The site on this target, a DnaJ homologue subfamily C member 28 conserved domain-containing protein from Sporosarcina, poses a mixed chemical problem. Prolines and other nonpolar residues lie among lysines, arginines and exposed backbone, so an antibody Fv has to balance nonpolar packing against hydrogen bonds and charge pairing.

Target: MENLKGFGKPLPKEYFSGDTFQHFQRIAKDAGYKPHWLKLQHEIFALVQKIDEDSLNEERAELEKRVETVNEKIAEHNKHCPPPMLKGRISLETLDRAKEIWK

Starting Fv: VH: EVQLVESGGGLVQPGGSLRLSCAASGYTLDVELMNWVRQAPGKGLEWVGDIQPEFDITNYNQNFKDRFTISRDKSKNTAYLQMNSLRAEDTAVYYCARLVVLEGSGPYTFYWGQGTLVTVSS VL: DIQMTQSPSSLSASVGDRVTITCRASESVSFFGLNFLNWFQQKPGKAPKLLIYSASTLASGVPSRFSGSGSGTDFTLTISSLQPEDFATYYCHQDLSRPEAFGQGTKVEIK

Structure prediction before any mutation:
Amino acid sequence: MENLKGFGKPLPKEYFSGDTFQHFQRIAKDAGYKPHWLKLQHEIFALVQKIDEDSLNEERAELEKRVETVNEKIAEHNKHCPPPMLKGRISLETLDRAKEIWK
Amino acid sequence: EVQLVESGGGLVQPGGSLRLSCAASGYTLDVELMNWVRQAPGKGLEWVGDIQPEFDITNYNQNFKDRFTISRDKSKNTAYLQMNSLRAEDTAVYYCARLVVLEGSGPYTFYWGQGTLVTVSS
Amino acid sequence: DIQMTQSPSSLSASVGDRVTITCRASESVSFFGLNFLNWFQQKPGKAPKLLIYSASTLASGVPSRFSGSGSGTDFTLTISSLQPEDFATYYCHQDLSRPEAFGQGTKVEIK
């Protein structure tokens, strides 16, 4: 639940800007409703975070296998999500960006 | 800048087959989805299907009862629409349309090709 | 599957008129405050052009006389002061779920 300080003011600009999809993710999470593609989104985020946490302690070859498992889940997400919610493949080189995209 | 060029249209007899191509030029780092959309003469737009080339994921309008297949050649940055068992009602201009999404933020854009005419007639 | 119905099918108007086109979806195209509803303009012999996405957001380069509104199943495209270049056919489009769908179109003609 957001802090209610500020109710009665105009909606934040991110509600009407390029932040629309991030606002959507927050609303869906708060409501507890999770269609299959949204459940995959949360699962993918958790896996990306875990790969990032493990990146200093595992061999690159093993991390790459885990990344490919995530990309298989991304493909499944993309099969079922609305077209505007499509996302691209990830790699070890793009983990920081992936954490932001899948948050 | 993204440019899309459709080709492969023409005259074909009922029951025949035809393969359309949609070649994309230009470079983008954004997520993209290639759509096929058709428009019969004097009629509205009808979504045929799409492909996300990066993952080779396809989706189809079931009105075409598996007669149409969408594919791609990543090395040529080209999507294809294979049309089989063609009927007179398949006569239309066929467009490819590229949805490009700024990943994680929107906004997004549609780029459309010029269209290619398919005429199914005896 | 979601069907999209536009009203009217055609209209005649003069330069300077306010024009309103409605689009109704057979089931909601809104999901948690997002509207998966787009508007396209098509001139004869040309490919469609995106005008509005997410019900109300103007695409890049689209004049401010175009606006969109609505949610759920009922949406509106408005042209506040019709210009000569606006005589065209307008389509609504849903991209919440596949198969994607277009309305049948609304032809705007010169009176």
């Amino acid at each position: 639940m957001e802090n209610l300080k500020g109710f009665g003011k105009p909606l934040p600009k991110e509600y009407f800007s390029g932040d629309t999809f991030q606002h959507f993710q927050r609303i869906a999470k708060d409501a507890g409703y999770k269609p299959h593609w949204l459940k995959l989104q949360h699962e993918i985020f958790a896996l990306v975070q875990k790969i990032d946490e493990d990146s200093l302690n595992e061999e690159r070859a093993e991390l790459e296998k885990r990344v490919e498992t995530v990309n298989e889940k991304i493909a499944e997400h993309n099969k079922h999500c609305p077209p505007p919610m499509l996302k691209g493949r990830i790699s070890l080189e793009t983990l920081d960006r992936a954490k932001e995209i899948w948050k | 800048e993204v440019q899309l060029v459709e080709s492969g249209g023409g005259l074909v007899q009922p029951g025949g087959s035809l393969r359309l191509s949609c070649a994309a030029s230009g470079y983008t780092l954004d997520v993209e989805l290639m759509n096929w959309v058709r428009q019969a003469p004097g009629k509205g737009l009808e979504w045929v299907g799409d492909i996300q080339p990066e993952f080779d994921i396809t989706n189809y309008n079931q009105n075409f009862k598996d007669r149409f297949t969408i594919s791609r050649d990543k090395s040529k940055n080209t999507a294809y629409l294979q049309m089989n068992s063609l009927r007179a009602e398949d006569t239309a201009v066929y467009y490819c349309a590229r949805l490009v999404v700024l990943e994680g933020s929107g906004p997004y854009t549609f780029y459309w090709g010029q269209g290619t005419l398919v005429t199914v007639s005896s | 599957d979601i069907q999209m119905t536009q009203s009217p099918s055609s209209l005649s108007a003069s330069v300077g008129d306010r024009v309103t086109i409605t689009c109704r979806a057979s089931e909601s195209v809104s999901f948690f405050g997002l509207n998966f509803l787009n508007w396209f303009q098509q001139k004869p012999g040309k490919a469609p052009k995106l005008l509005i996405y997410s019900a109300s957001t103007l695409a890049s380069g689209v004049p401010s006389r175009f606006s969109g509104s609505g949610s759920g199943t009922d949406f509106t495209l408005t042209i506040s002061s019709l210009q000569p270049e606006d005589f065209a056919t307008y389509y609504c489009h849903q991209d919440l779920s596949r198969p994607e769908a277009f309305g049948q179109g609304t032809k705007v003609e010169i009176k």

All structures and outcomes here are computed, not measured. H: and L: mark the heavy and light chains, each numbered sequentially, and unprefixed residues belong to the target. Each variant is built on the current lead, initially the starting Fv, and its mutations are dropped unless it takes over.

## Variant 1

In H:F55R + H:T58Q + L:D95W + L:R98L, the outgoing phenylalanine rests against I74, A75, G88 and R89, and the aspartate against P83 and P84. H:T58 and L:R98 hydrogen-bond with K79 and C81 respectively.

As long as these mutations are included, the binder is predicted to fall far behind the current lead. It docks differently, with H:R55 bonding to the K79 and C81 backbone. L:W95 keeps both prolines, but the other two positions lose contact.

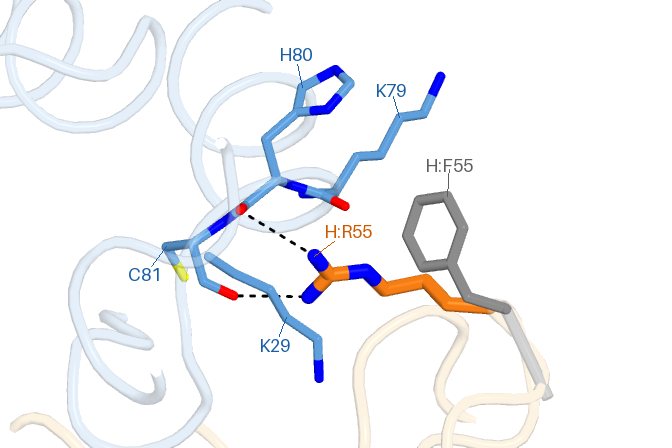
H:F55R near K79 and C81, old binder overlaid on the new pose, with the old side chain gray, the new orange and target residues blue. Throughout, dashed lines are the polar contacts of just the one model drawn; the text follows the consensus of the predictions, so the two can differ.

## Variant 2

H:E103I + L:F32M removes a phenylalanine touching F24 and a glutamate that contacts K87 and I101, bonds to the G88 backbone and pairs with R97.

With this pair, the modelled binder may well bind just as before. H:I103 disengages and L:M32 only grazes L38. New bonds from L:R98 to the N78 and K79 backbone may compensate.

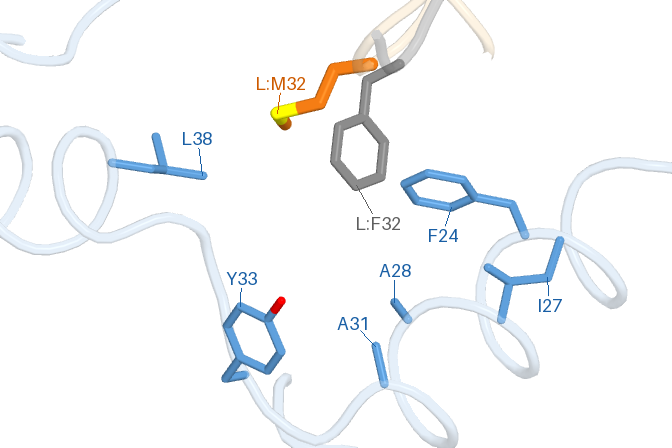
L:F32M with F24 and L38.

## Variant 3

H:L33R + H:F55R puts charges where leucine meets P83 and L86 and phenylalanine meets the I74/A75 patch.

My guess from the prediction is that this weakens binding greatly. No reliable pose emerges, plausibly because arginines suit neither these nonpolar surfaces nor the nearby R89.

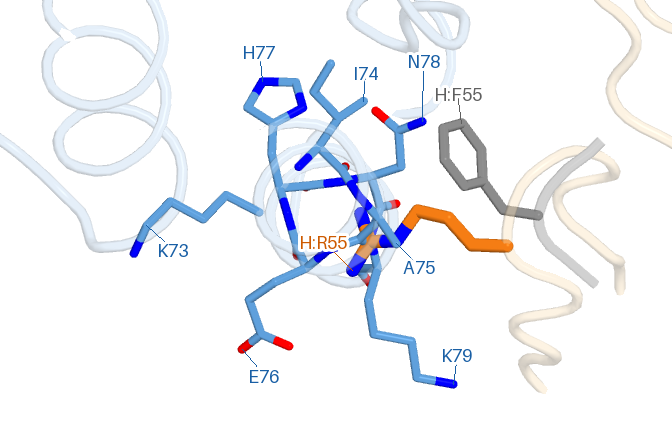
H:F55R near I74 and A75, overlaid on the earlier design's pose.

## Variant 4

H:I57Q + H:T58Y + H:G106L + L:E100M replaces an isoleucine lying on A75 and K79, the threonine whose backbone bonds to K79, an unengaged glycine and a glutamate grazing P83.

Predicted affinity is reduced. H:Q57 bonds to the A75 backbone and L:M100 reaches P83, but H:Y58 and H:L106 find no partner, and L:R98 releases C81. The losses seem to outweigh the gains.

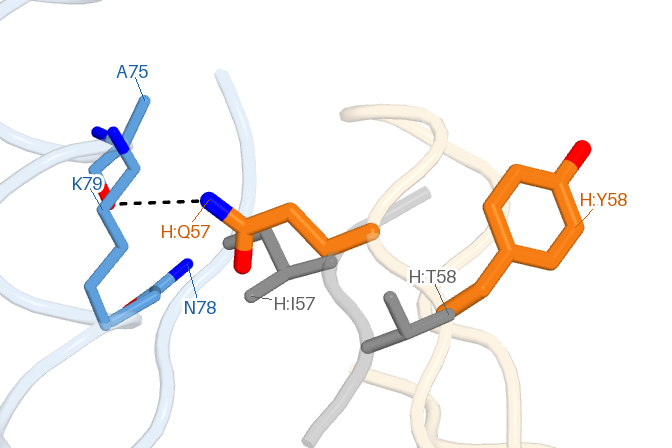
H:I57Q + H:T58Y with A75, N78 and K79.

## Variant 5

H:I57E + H:V101I + L:L96F + L:E100W again changes H:I57 and L:E100, along with a valine on P84 and a leucine on P82.

Carrying this set, the binder is expected to underperform the current lead. H:I101 adds L86, L:F96 keeps P82 and L:W100 covers P83. However, H:E57 only brushes A75 and K79, and the C81 bond disappears, either of which could explain the decline.

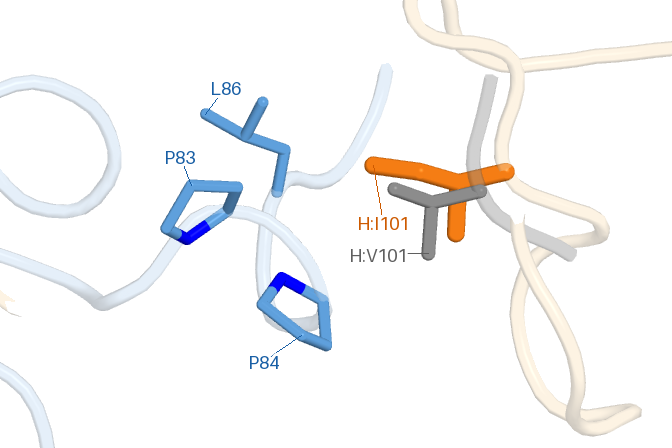
H:V101I with P83, P84 and L86.

## Variant 6

H:F55K + L:F32V removes the aromatic rings facing the I74/A75 patch and F24.

With both gone, the modelled binder may well bind far less avidly. Neither replacement holds a contact, H:Q52 loses its bonds to N78 and K87, and H:I57 leaves A75. Since L:F32 was replaceable in variant 2, I suspect the lysine.

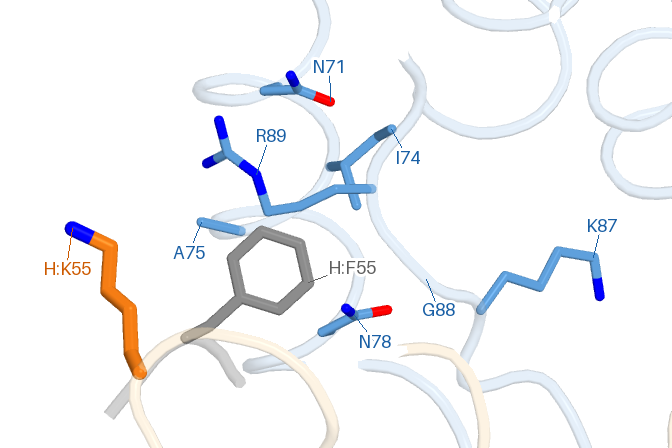
H:F55K with I74, A75, G88 and R89.

## Variant 7

H:N59S + L:R98Y shortens an asparagine resting on K79 and replaces the arginine bonded to the C81 backbone.

I read the prediction as much weaker binding. The model settles on no dependable pose, so contacts cannot show which mutation matters.

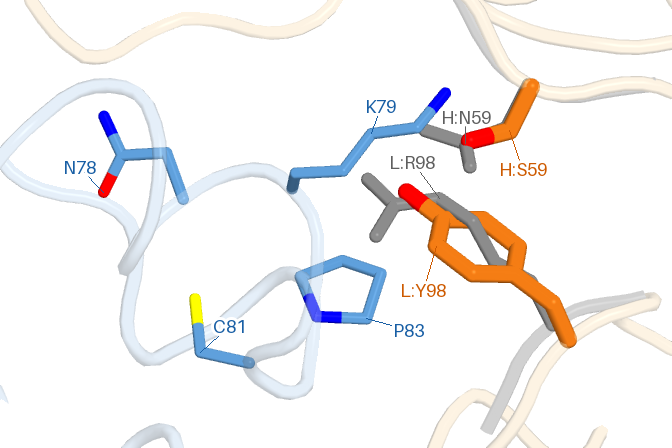
L:R98Y + H:N59S near K79 and C81, overlaid on the earlier design's pose.

## Variant 8

L:F31N + L:L34I + L:D95R + L:L96Y alters the ring on P35 and W37, a leucine without steady contacts, and two residues lining P82 to P84.

Computed affinity is sharply reduced, and the pose is uncertain. Losing aromatic contact with W37 or putting arginine against prolines might be responsible.

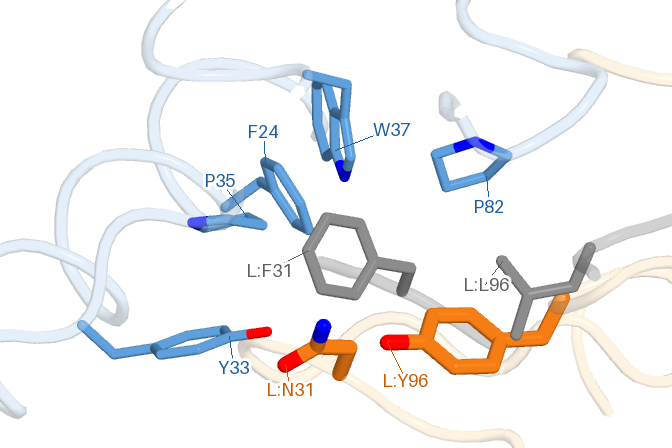
L:F31N + L:L96Y with P35, W37 and P82.

## Variant 9

H:I57G + L:R98Q strips the side chain from beside A75 and K79 and changes C81's hydrogen-bond partner.

With these included, the binder is predicted to trail the current lead badly. Again there is no trustworthy pose. Glycine offers little packing surface and may loosen CDR-H2.

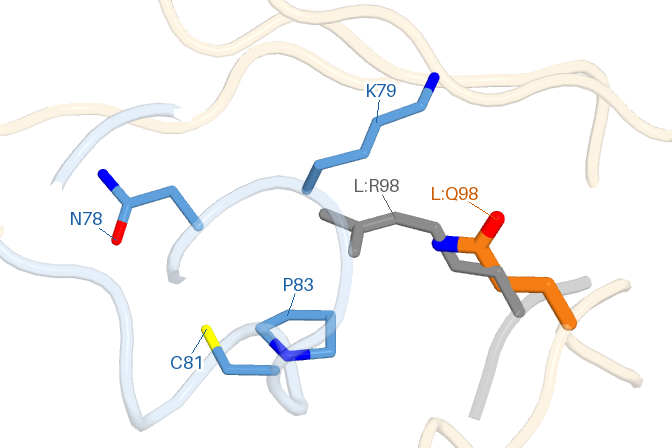
L:R98Q near C81, overlaid on the earlier design's pose.

## Variant 10

H:Q52D + L:F31V + L:F32D + L:L96F changes a glutamine bonded to N78 and the K87 backbone, plus the light-chain contacts with P35, W37, F24 and P82.

The modelled binder may well hold on much less tightly. H:D52 keeps only N78, L:V31 only W37, and L:D32 nothing, while L:F96 stays on P82. A new salt bridge from H:E54 to R89 apparently cannot offset the lost packing.

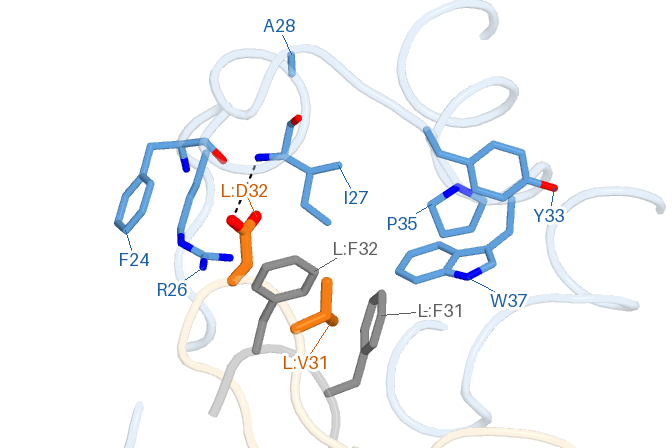
L:F32D + L:F31V with F24, P35 and W37.

## Variant 11

H:V101I + L:E100L enlarges the valine on P84 and removes the charge grazing P83.

My guess from the model is that this strengthens binding, and it becomes the current lead. H:I101 stays on P84 while L:L100 settles against P83. Leucine probably suits a proline ring better than a carboxylate, which is costly to take out of water. Still, neither mutation is tested alone, and similar changes did not rescue variants 4 and 5.

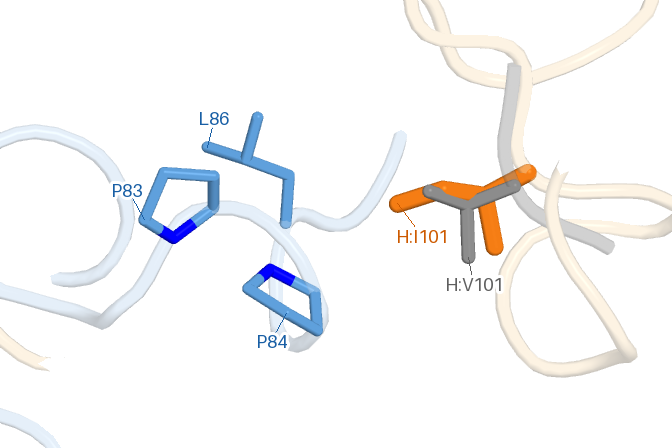
H:V101I with P83, P84 and L86, old binder overlaid on the new pose.

## Variant 12

H:L33K + L:F36L changes the leucine on P83 and L86 and a ring spanning P82, P84 and M85.

Predicted affinity drops steeply. H:K33 scarcely reaches its partners and L:L36 gives up M85, although H:I101 gains L86. Together with variant 3, this suggests that positive charge fits poorly at H:33.

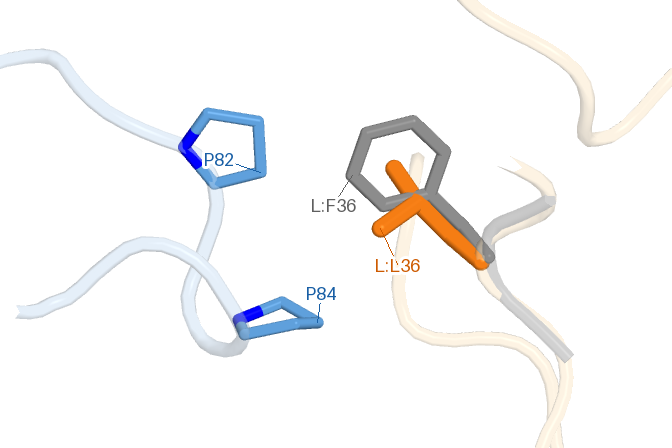
L:F36L with P82 and P84, old binder overlaid on the new pose.

## Variant 13

H:L99S + L:L96M replaces one leucine resting on P83 and another now just skimming P82.

As long as this pair is present, the binder is expected to lag the current lead. H:S99 makes no steady contact, L:M96 only skims P82 and P83, and L:D95 leaves P83. Uncovering that proline is the likely cost.

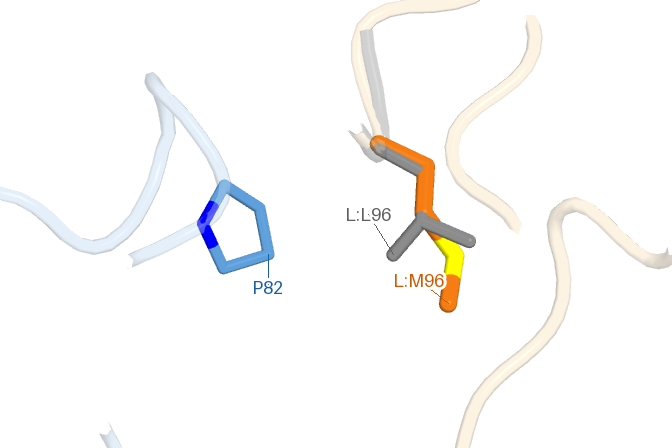
L:L96M with P82, old binder overlaid on the new pose.

## Variant 14

H:F55E + H:E103D acidifies the position facing the I74/A75 patch and shortens a glutamate now only brushing R97 and I101.

With these, the modelled binder may well bind less avidly. H:E55 pairs with R89 and H:D103 with R97, but position H:55 loses I74 and G88, and H:Q52 loses its K87 bond. Exposed salt bridges seem a poor substitute for the ring's packing.

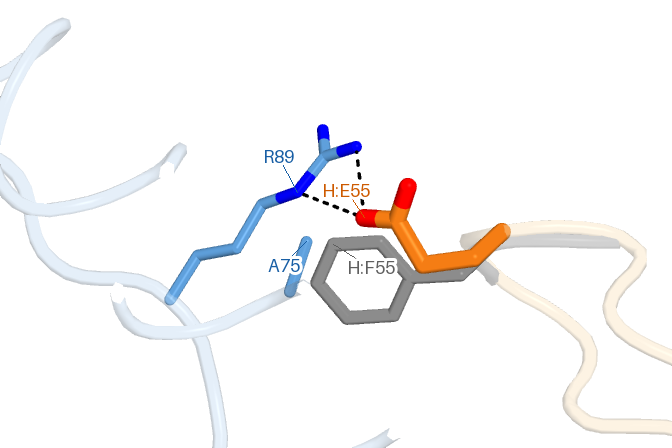
H:F55E with A75 and R89, old binder overlaid on the new pose.

## Variant 15

H:Q52L + H:G104L + L:D95V + L:R98Y gives up hydrogen bonds to N78, K87 and C81, a glycine skimming L86 and K87, and the aspartate on P83 and P84.

Going by the prediction, this strengthens binding, and it becomes the current lead. H:L52 lies against N78 and L86, H:L104 reaches the target's E100 and I101, L:V95 sits on P84, and L:Y98 covers P83. H:E103 also regains its R97 salt bridge.

Broader nonpolar contact is the likely reason, though no single mutation can take the credit. L:R98Y also appeared in variant 7, so its effect may depend on its companions.

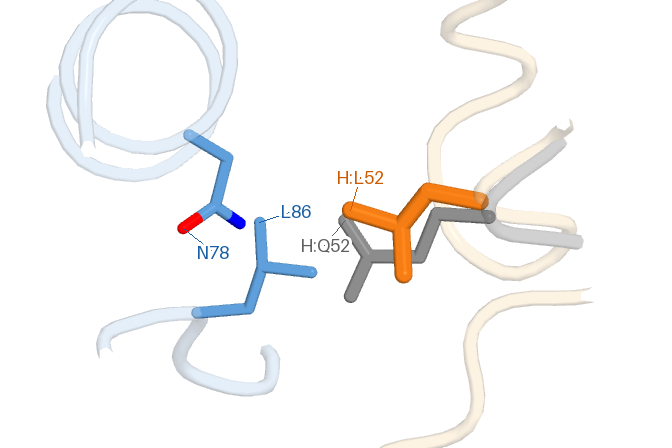
H:Q52L with N78 and L86, old binder overlaid on the new pose.

## Variant 16

H:F55L + H:L102I + H:E103Y + H:Y108I changes the residues facing the I74/A75 patch, L11, R97 and P84, respectively.

Computed affinity is greatly reduced. H:L55 holds only A75, H:I102 loses L11, and H:Y103 touches R97 and I101 without the salt bridge. H:I108 keeps P84, but H:L99 and L:L96 leave their prolines, suggesting that the disruption spreads.

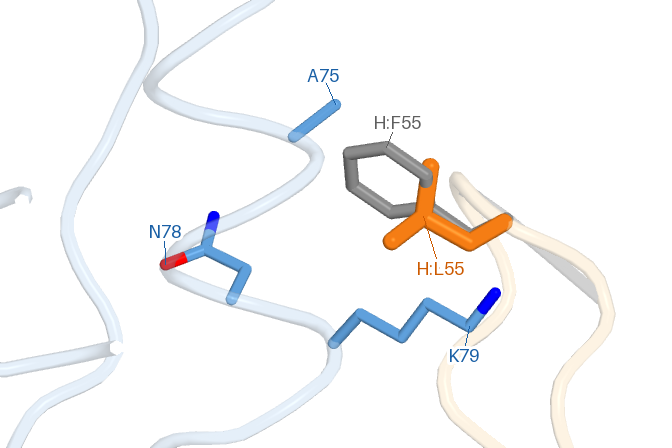
H:F55L with A75, N78 and K79.

## Variant 17

H:D30G + L:F32D removes an unengaged aspartate and a ring now touching F24, I27 and A28.

With these included, the binder is predicted to track the current lead closely, and the lead stays. Neither new residue makes steady contact, and H:E103 loses G88 and I101. The contacts do not explain this tolerance, but as in variant 2, L:F32 looks dispensable.

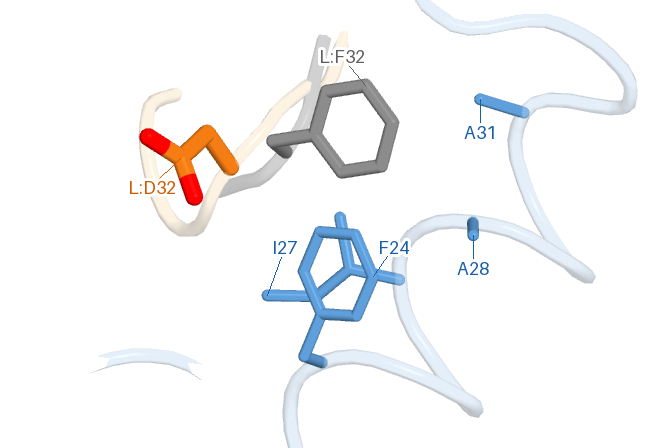
L:F32D with F24, I27 and A28.

## Variant 18

H:F55I + H:G106F replaces the ring on I74, A75, G88 and R89, and adds one at a glycine without steady contacts.

The modelled binder may well bind far less avidly. H:F106 reaches P84, but H:I55 retains only A75, and the backbone bonds to R89 and G88 vanish. Being nonpolar seems insufficient at H:55, where a broad, flat ring probably spans the patch best.

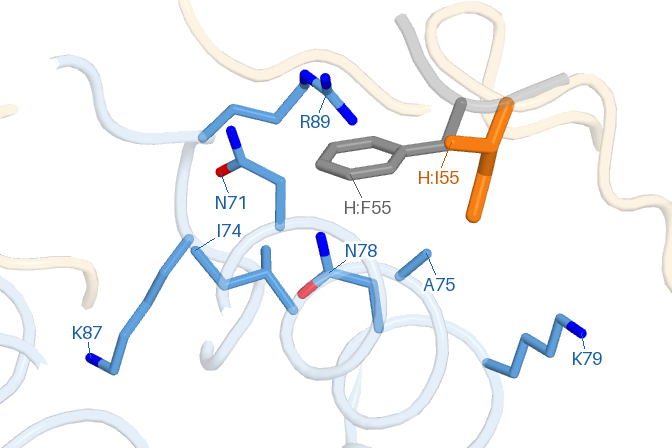
H:F55I with I74, A75 and R89.

## What this target wants

The best design is variant 15, which carries H:Q52L + H:V101I + H:G104L + L:D95V + L:R98Y + L:E100L. It has a confidently modelled interface and is predicted to outbind the starting Fv.

Final Fv: VH: EVQLVESGGGLVQPGGSLRLSCAASGYTLDVELMNWVRQAPGKGLEWVGDILPEFDITNYNQNFKDRFTISRDKSKNTAYLQMNSLRAEDTAVYYCARLVILELSGPYTFYWGQGTLVTVSS VL: DIQMTQSPSSLSASVGDRVTITCRASESVSFFGLNFLNWFQQKPGKAPKLLIYSASTLASGVPSRFSGSGSGTDFTLTISSLQPEDFATYYCHQVLSYPLAFGQGTKVEIK

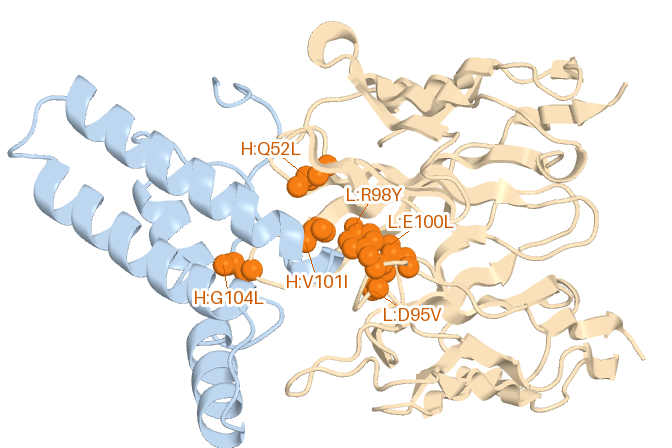
The final complex, with the target pale blue, the binder pale orange and side chains that differ from the start as orange spheres.

The predictions favor nonpolar coverage of P82 to L86. H:L33, H:L99, L:Y98 and L:L100 meet P83, while H:I101, H:Y108, L:F36 and L:V95 meet P84. L:L96 covers P82 and H:L52 adds L86. They also favor phenylalanine at H:55, since every variant replacing it fares worse, though always alongside other mutations.

Around that core, they favor keeping H:I57 against N78 and K79 and L:F31 against P35 and W37, with H:L104 reaching the target's I101. L:F32 and the H:E103 salt bridge appear more negotiable. The changes to avoid, on this computed evidence, are positive charge at H:33, charged or aliphatic replacements at H:55, and small or polar side chains at H:57 and H:99.